# Shaping a minibinder for phosducin-like protein 3

Our target is the phosducin domain of human phosducin-like protein 3: EAEEEQRILQQSVVKTYEDMTLEELEDHEDEFNEEDERAIEMYRRRRLAEWKATKLKNKFGEVLEISGKDYVQEVTKAGEGLWVILHLYKQGIPLCALINQHLSGLARKFPDVKFIKAISTTCIPNYPDRNLPTIFVYLEGDIKAQFIG

We start from this minibinder: SRFERAERLFRERKPDIIDRVREKFREYRGIDDVRVQADLLLNGIALLLIEWGDEPVFIWGRDVDEVERRLEEFFREFFSR

Predicted starting complex, target first:
Amino acid sequence: EAEEEQRILQQSVVKTYEDMTLEELEDHEDEFNEEDERAIEMYRRRRLAEWKATKLKNKFGEVLEISGKDYVQEVTKAGEGLWVILHLYKQGIPLCALINQHLSGLARKFPDVKFIKAISTTCIPNYPDRNLPTIFVYLEGDIKAQFIG
Amino acid sequence: SRFERAERLFRERKPDIIDRVREKFREYRGIDDVRVQADLLLNGIALLLIEWGDEPVFIWGRDVDEVERRLEEFFREFFSR
Repeated sequence: EAEEEQRILQQSVVKTYEDMTLEELEDHEDEFNEEDERAIEMYRRRRLAEWKATKLKNKFGEVLEISGKDYVQEVTKAGEGLWVILHLYKQGIPLCALINQHLSGLARKFPDVKFIKAISTTCIPNYPDRNLPTIFVYLEGDIKAQFIG
Repeated sequence: SRFERAERLFRERKPDIIDRVREKFREYRGIDDVRVQADLLLNGIALLLIEWGDEPVFIWGRDVDEVERRLEEFFREFFSR
């Protein structure tokens, strides 16, 4: 389910790329320097993140509706290590309605993930309907994945 | 590619945009804890989020040039008060 959700979000990526990206090269560059100390620190960070995720399990379980005034509080400053799935939508668009229908089930299945929906123009003024549905995947205030309708 | 060129320009311009926002808020309101987030969407739209306290402002444009122009309009309106 998480893999399918990630795969769906990646389908919105424009595939005009012809070679490896700069991000891929940057990831490999870190592997060449002082591996022992970095590996231990990366392992420690991963273990701490797993422990925090365990403490956060069952924290959510339902979809939260917000508007733009809640964006900072609920999305970009939602919490350290917390994944936020934001669905920007408009009533009357069939694919938005279909996604909203499934969000409640996803929220119950992944109660350690914060699922949010919002009418798009309440967050981003004059946001074009042609972008809808829009799904942003946030971690610690940064967009990590996106689907643009 | 077209997206790759847009991404390169956006990354080149992003630090200056962020610095200008921070400078304006500090200079005109004495606010030095403003958070600025800039993103490039996959369809080329540039998106700028400005946060201070719980006062978010979104500015978007079809490219980074349009975002900068709209940012200047925002500065004139917000800081003329």

All the structures and binding effects that follow come from computation, and none has been measured.

## The binder's strands and their surroundings

Trial 1 makes the replacement D39R in the binder's first strand, and the prediction is no better for it. The charge flips from negative to positive, but neither version settles convincingly on the target, so we have no contacts to compare. The starting design remains the parent, the best design so far, on which the next trial builds.

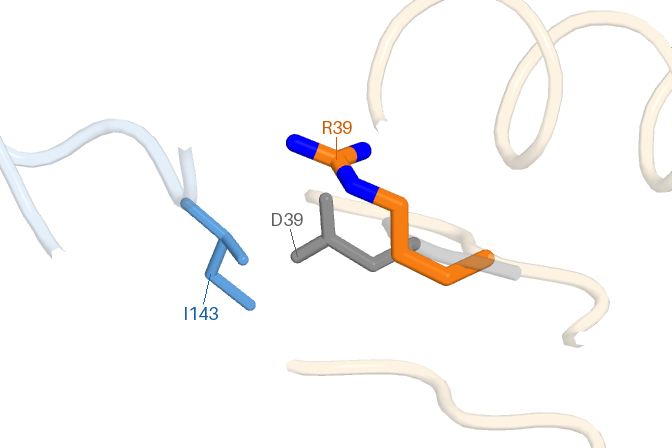
Binder replacement D39R near target I143, with the old side chain in gray, the new one in orange and the target residue in blue. Each close-up shows one of several predicted models, with close polar atoms joined by dashes; the discussion ignores those that don't recur across predictions.

Trial 2 pairs R8E in the binder's first helix with R62E in a loop, and comes out level with the parent. Turning these arginines into acids makes the surface more negative without giving the binder a definite site.

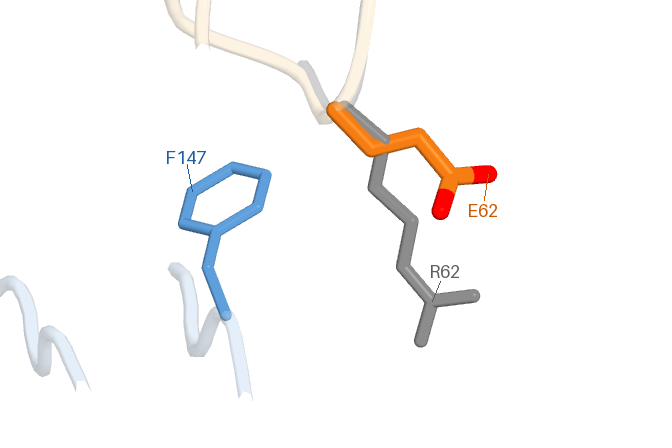
R62E and target F147, with the old binder laid onto the new pose.

In trial 3, L40T, L41S and E51M leave the design no more likely to bind, by the model. Strand 1 becomes more polar and strand 2 loses a charge, yet the placement stays uncertain.

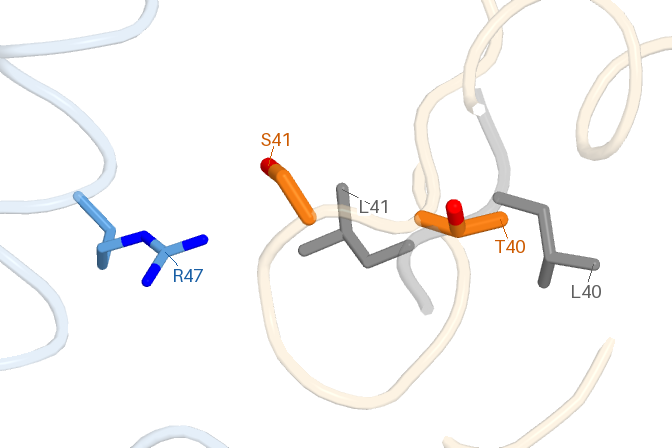
L41S and L40T with target R47, the old binder superimposed on the new pose.

Trial 4 combines L40H, L41W and P56Q, and fares just as poorly as the parent. We now have rings on strand 1 and a flexible amide on strand 3, and still no dependable interface.

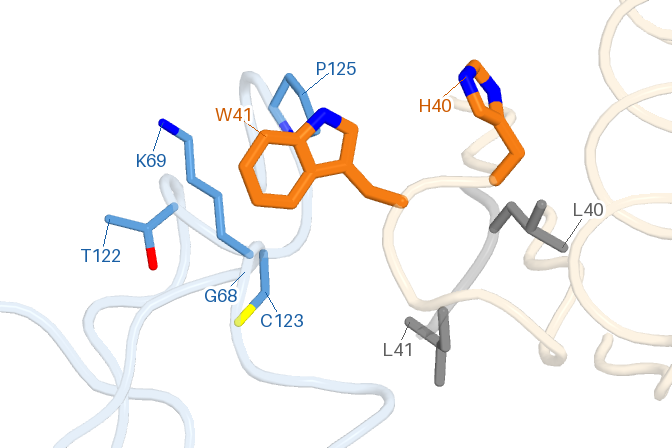
L41W and L40H with target G68, K69, T122, C123 and P125, the old binder overlaid on the new pose.

Trial 5 brings S1N, L47W and E51I, and the prediction does not move. The first sits at the binder's amino terminus, while the others make strand 2 more hydrophobic. That surface finds no clear partner.

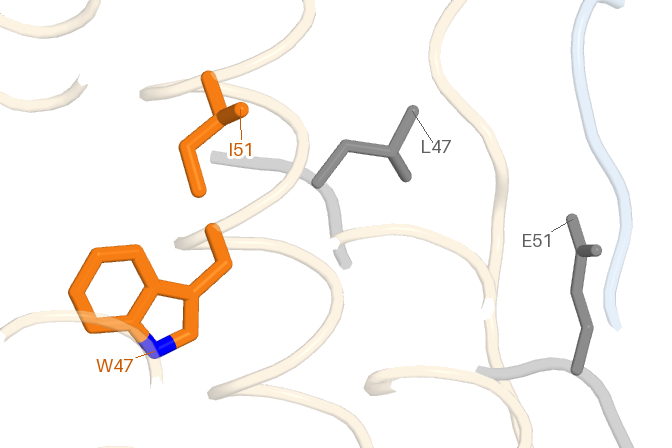
E51I and L47W, with the old binder laid onto the new pose and no target residue near enough to draw.

Trial 6 is N43I alone, and it ties with the parent. A polar loop residue becomes a branched hydrocarbon, leaving it just as unclear where the binder would sit.

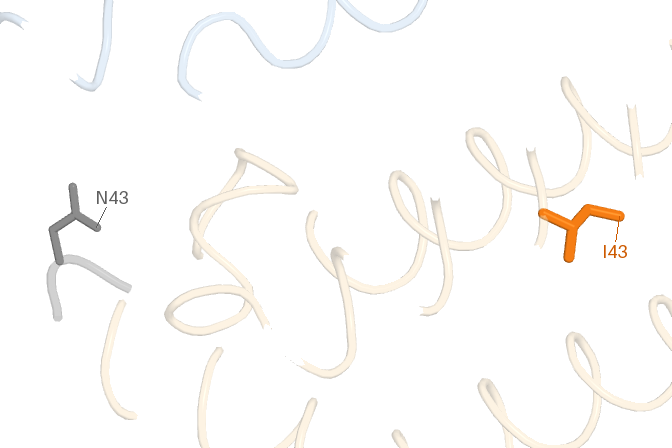
N43I, with the old binder superimposed on the new pose and no target residue within drawing range.

With R11H in trial 7, the design is neither ahead nor behind. Helix 1 trades a long positive side chain for a mostly neutral ring, and no trustworthy contacts emerge.

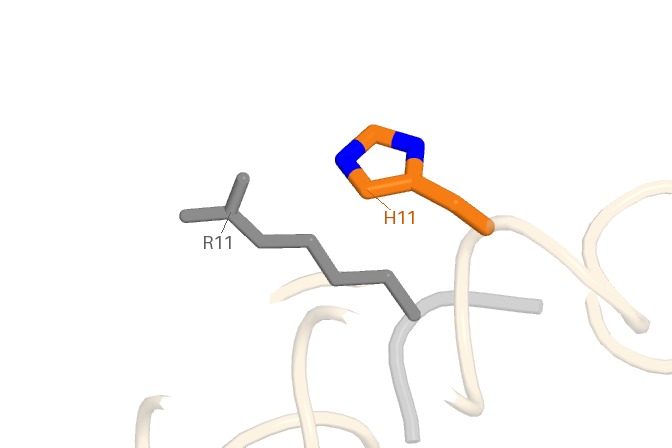
R11H, with the old binder overlaid on the new pose and no target residue close enough to show.

Trial 8 makes D39M, G53V and P56Y, and the computed outlook stays poor. These add hydrophobic bulk to strand 1, a loop and strand 3, respectively, without anchoring the binder.

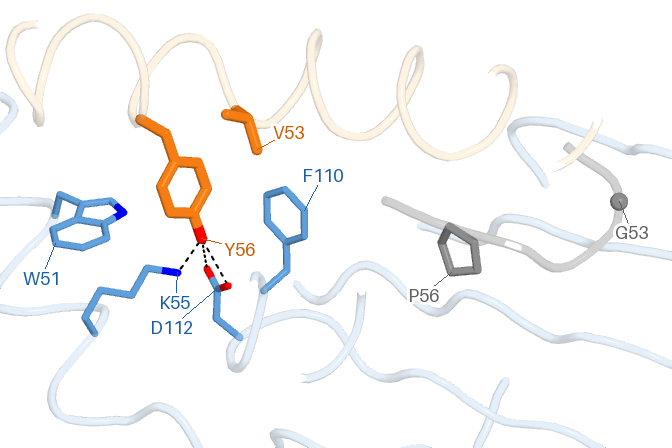
P56Y and G53V with target W51, K55, F110 and D112, the old binder laid onto the new pose.

Trial 9 takes E51M by itself, for another tie in the prediction. Removing this acid from strand 2 is not enough to define a complex, so our parent is still the starting sequence.

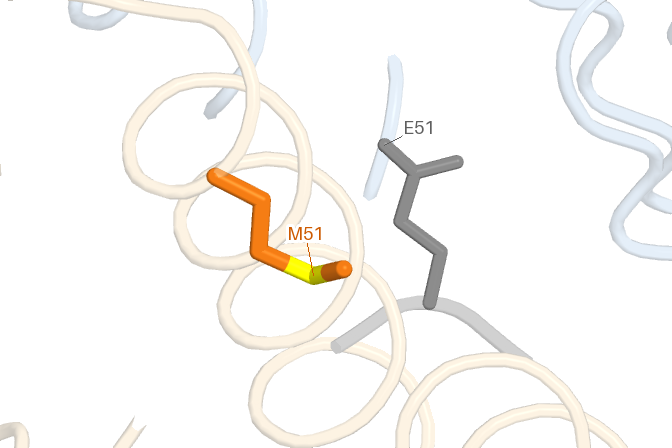
E51M, with the old binder superimposed on the new pose and no target residue near enough to appear.

## Strand 2 and the target's helix

Trial 10 combines L49I, E51D and R62E, and this design is more likely to bind, by the model. Now we have an interface to read. On binder strand 2, I49 rests against target Y71, while D51 touches target V72 and forms a salt bridge with K77. Out in a loop, binder E62 pairs with target R130.

So each new acid meets a positive side chain, which plausibly helps orient the binder. But we cannot credit any one replacement, and remember that R62E made no difference alongside R8E. All three pass into the new parent.

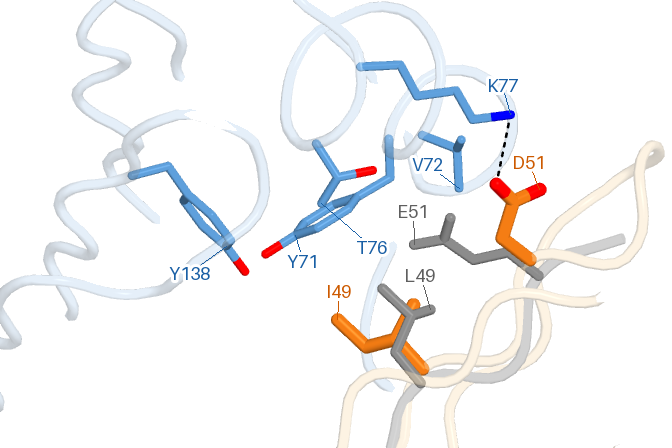
E51D and L49I with target Y71, V72, T76, K77 and Y138.

Trial 11 makes L9A and D51E, and the result is predicted to bind more tightly. Binder position 9, in helix 1, has no lasting contact with the target in either form. At position 51, the restored glutamate keeps the contact with target V72 and gives up the K77 salt bridge, instead lying against T76 and hydrogen bonding to it.

Things shift elsewhere too. Binder R35 gains a salt bridge to target D142 and a hydrogen bond to the backbone of G141, while binder D39, L47 and I49 lose their packing against target I143, I124 and Y71, respectively. Glutamate's extra reach may let the binder sit better, although L9A could be acting indirectly. Either way, the interface evidently does not require D51. Both replacements are carried forward.

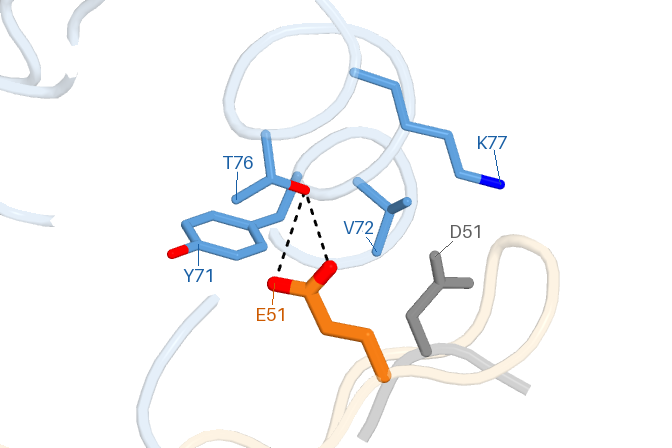
D51E with target Y71, V72, T76 and K77.

In trial 12, the loop replacements L42S and D54G lower the predicted affinity. Binder S42 retains the backbone hydrogen bond to target Q146 but loses the packing that leucine supplied. Binder D54 had a salt bridge to target K77, whereas glycine only grazes K69 and V72, and the backbone hydrogen bond from binder G53 to K77 goes as well.

Binder L47 regains target I124, but that apparently does not make up for trimming side chains that had partners. Either loss could be responsible, and we keep the parent.

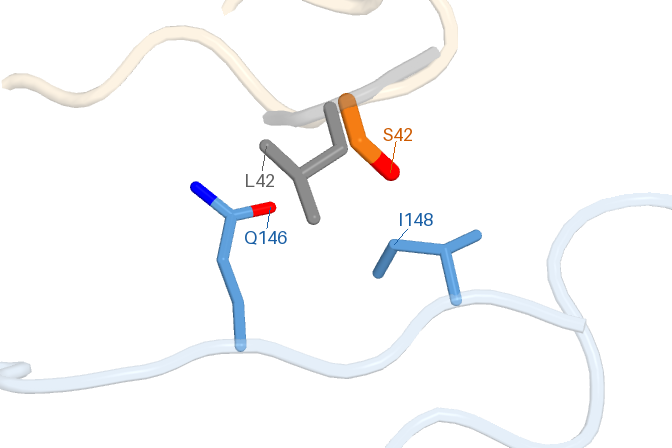
L42S with target Q146 and I148.

Trial 13, with A6L, L40F and E51D, comes out behind in the prediction. Position 6, in the binder's first helix, makes no consistent contact before or after. Binder L40 had a backbone hydrogen bond to target Q146, which F40 merely brushes, and D51 exchanges target T76 for the K77 salt bridge again.

New hydrogen bonds link binder Q37 to target Y138 and binder N43 to target Y127. Against that, binder R35 loses its salt bridge to D142, L47 leaves F136, and G53 loses its bond to K77. The result fits a preference for glutamate at 51, though the bulky ring at 40 could equally be the trouble. None of these replacements is kept.

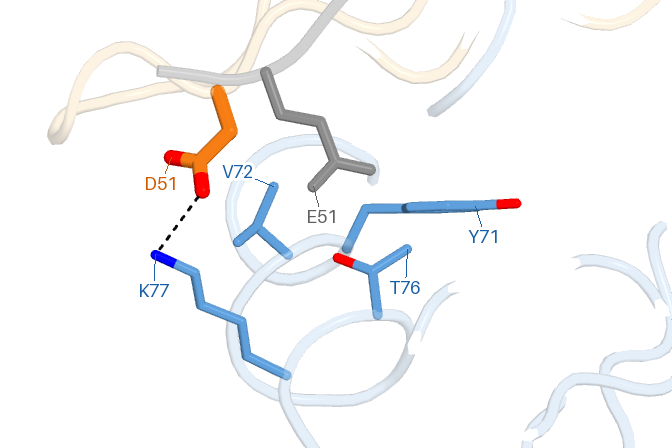
E51D with target Y71, V72, T76 and K77.

## Strand 3 and the target's loop

Trial 14 makes P56Y and W60S, and the design is predicted to bind much more weakly. Both sit on binder strand 3. Tyrosine keeps proline's contacts with target Y71 and V72, reaches G68 and C123, and hydrogen bonds to the G68 backbone. That looks like a gain.

Now consider what the tryptophan was doing. It lay across target I124, N126, Y127 and P128, and hydrogen bonded to the backbone of P125. Serine hardly reaches I124 and Y127. Farther off, binder L40 and L42 lose contacts with target Q146, and L41 loses F136. Losing the broad indole ring is a likely cause, but the tyrosine might also push the binder out of position. The parent stands.

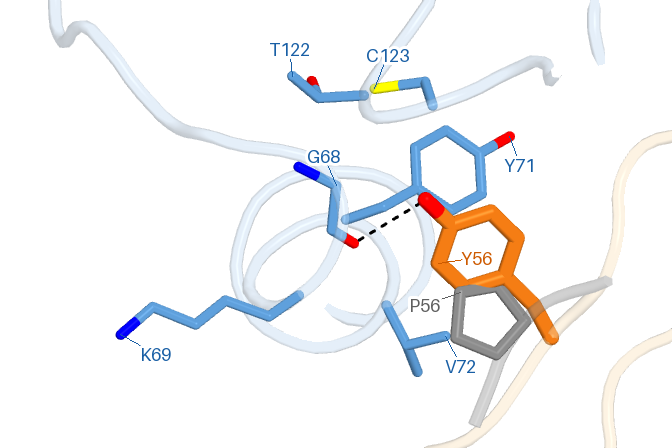
P56Y with target G68, K69, Y71, V72, T122 and C123.

Trial 15 combines L40F, E51D and P56A, a set computed to be strongly unfavorable. Binder A56 still touches target Y71 but loses V72. D51 keeps V72 and the hydrogen bond to T76, though it no longer nestles against that threonine, and binder I49 regains Y71.

Along strand 1, F40 has no stable contact at all. The backbone hydrogen bonds from binder positions 40 and 42 to target Q146 are gone, L41 leaves F136, and R35 loses its bond to G141. Both trials containing L40F and E51D loosen this strand, which suggests the pair is poorly tolerated, although we cannot separate them. The smaller side chain at 56 may add to the cost. We stay with the parent.

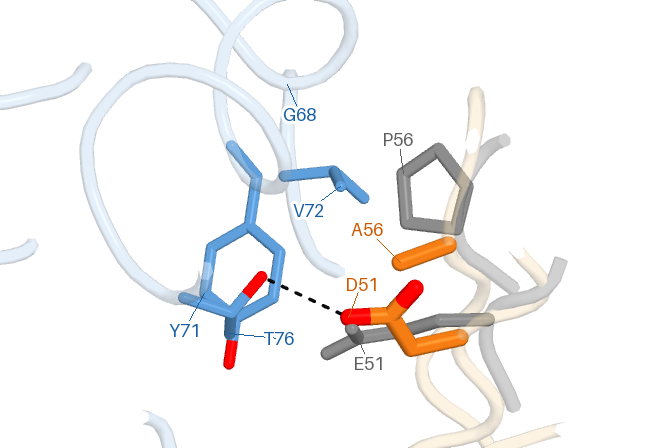
E51D and P56A with target G68, Y71, V72 and T76.

With E55R and W60Y, trial 16 falls far behind in the prediction. The binder no longer has a reliable placement. In the parent, E55 only skims target V72, while W60 spreads over the target's loop. I would suspect position 60, since tyrosine is smaller than tryptophan and holds its hydrogen bond donor in a different place. Still, the charge reversal at 55 could matter too. Neither replacement goes forward.

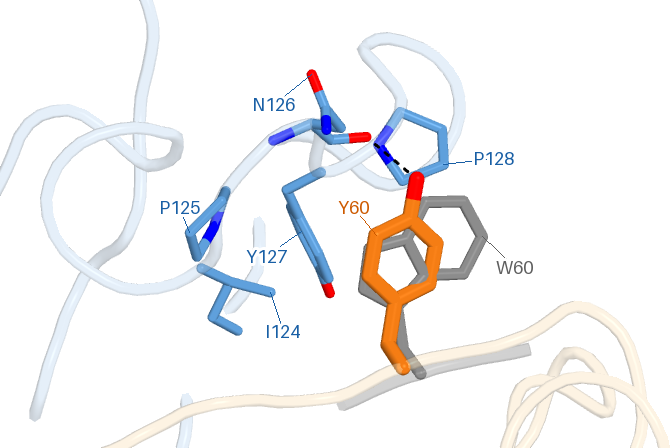
W60Y with target I124, P125, N126, Y127 and P128.

## Strand 1 and the target's strands

Trial 17 makes L41H, E55V and F58M, and by the model it is far less likely to bind. Again no dependable complex emerges, so we can only ask what the parent had. Its L41 sits against target F136 and I148, and its F58 against Y71, C123 and I124.

Both patches are largely hydrophobic. A polar histidine probably suits the first poorly, and a flexible methionine may not cover the second as a flat ring does. Notice, though, that position 55 has changed in both trials where the placement was lost, so its slight contact does not clear it. The parent is retained.

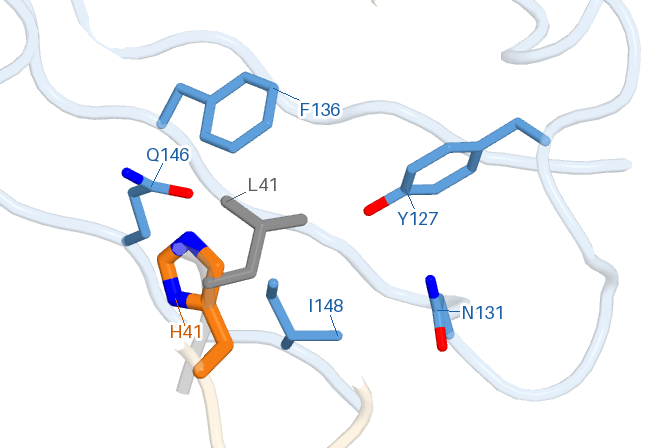
L41H with target Y127, N131, F136, Q146 and I148.

Trial 18 is D39R alone, and predicted affinity is higher. On binder strand 1, aspartate scarcely met target I143. Arginine lies against that residue and hydrogen bonds to its backbone, while nearby binder Q37 gains hydrogen bonds to the backbones of target G141 and I143.

Here we can credit a single replacement, and it is kept. Arginine offers a long stem for packing and donors for backbone carbonyls, and its charge may suit the neighborhood of target D142 better than an acid does. This same replacement made no difference in trial 1, so it seems to help only once the rest of the binder holds it in place.

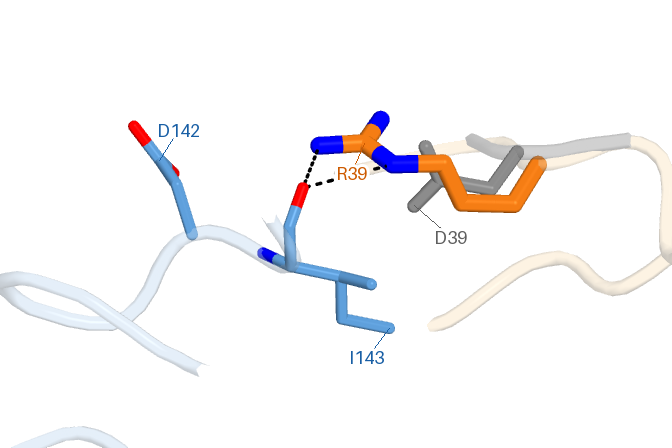
D39R with target D142 and I143.

## What this target wants from a binder

The best design overall comes from trial 18: SRFERAERAFRERKPDIIDRVREKFREYRGIDDVRVQARLLLNGIALLIIEWGDEPVFIWGEDVDEVERRLEEFFREFFSR

It differs from the start by L9A, D39R, L49I and R62E. It comes out far ahead of the start in the prediction, though confidence in its modelled interface is only moderate.

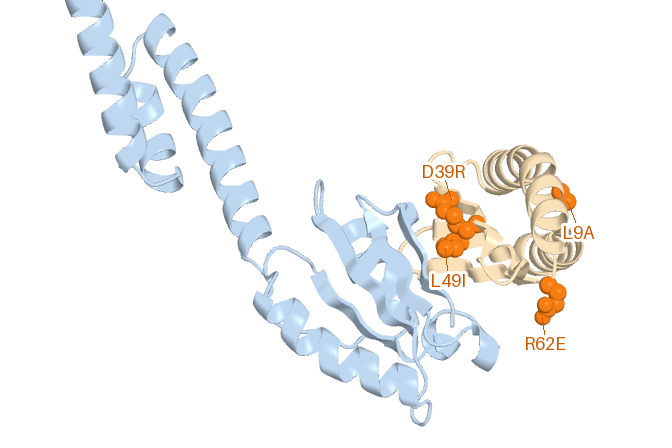
The whole final complex, with the target in pale blue, the binder in pale orange and the side chains that differ from the start as orange spheres.

Along binder strand 1, the predictions favor long hydrogen bond donors. R35, Q37 and R39 reach the target's backbone at E140, G141 and I143, and R35 also pairs with D142. Arginine at 39 has the clearest support. Next along, binder L40 and L42 hold target Q146 through backbone hydrogen bonds, and N43 bonds to target N131.

For the target's hydrophobic patches, the favored design uses L41 and L47 against F136, a compact P56 against Y71 and V72, an aromatic F58 against Y71, C123 and I124, and the broad W60 across the loop from I124 to P128. Acids flank these, with binder E51 reaching target T76 and binder E62 meeting target R130.

The warnings all come from combined replacements, so hold each one loosely. The predictions disfavor designs that shrink W60, disturb the hydrophobic L41 and F58, strip back L42 and D54, or pair phenylalanine at 40 with aspartate at 51, and they give no encouragement to replacing E55 or P56. They favor keeping the fitted hydrophobic side chains and surrounding them with polar ones long enough to reach their partners.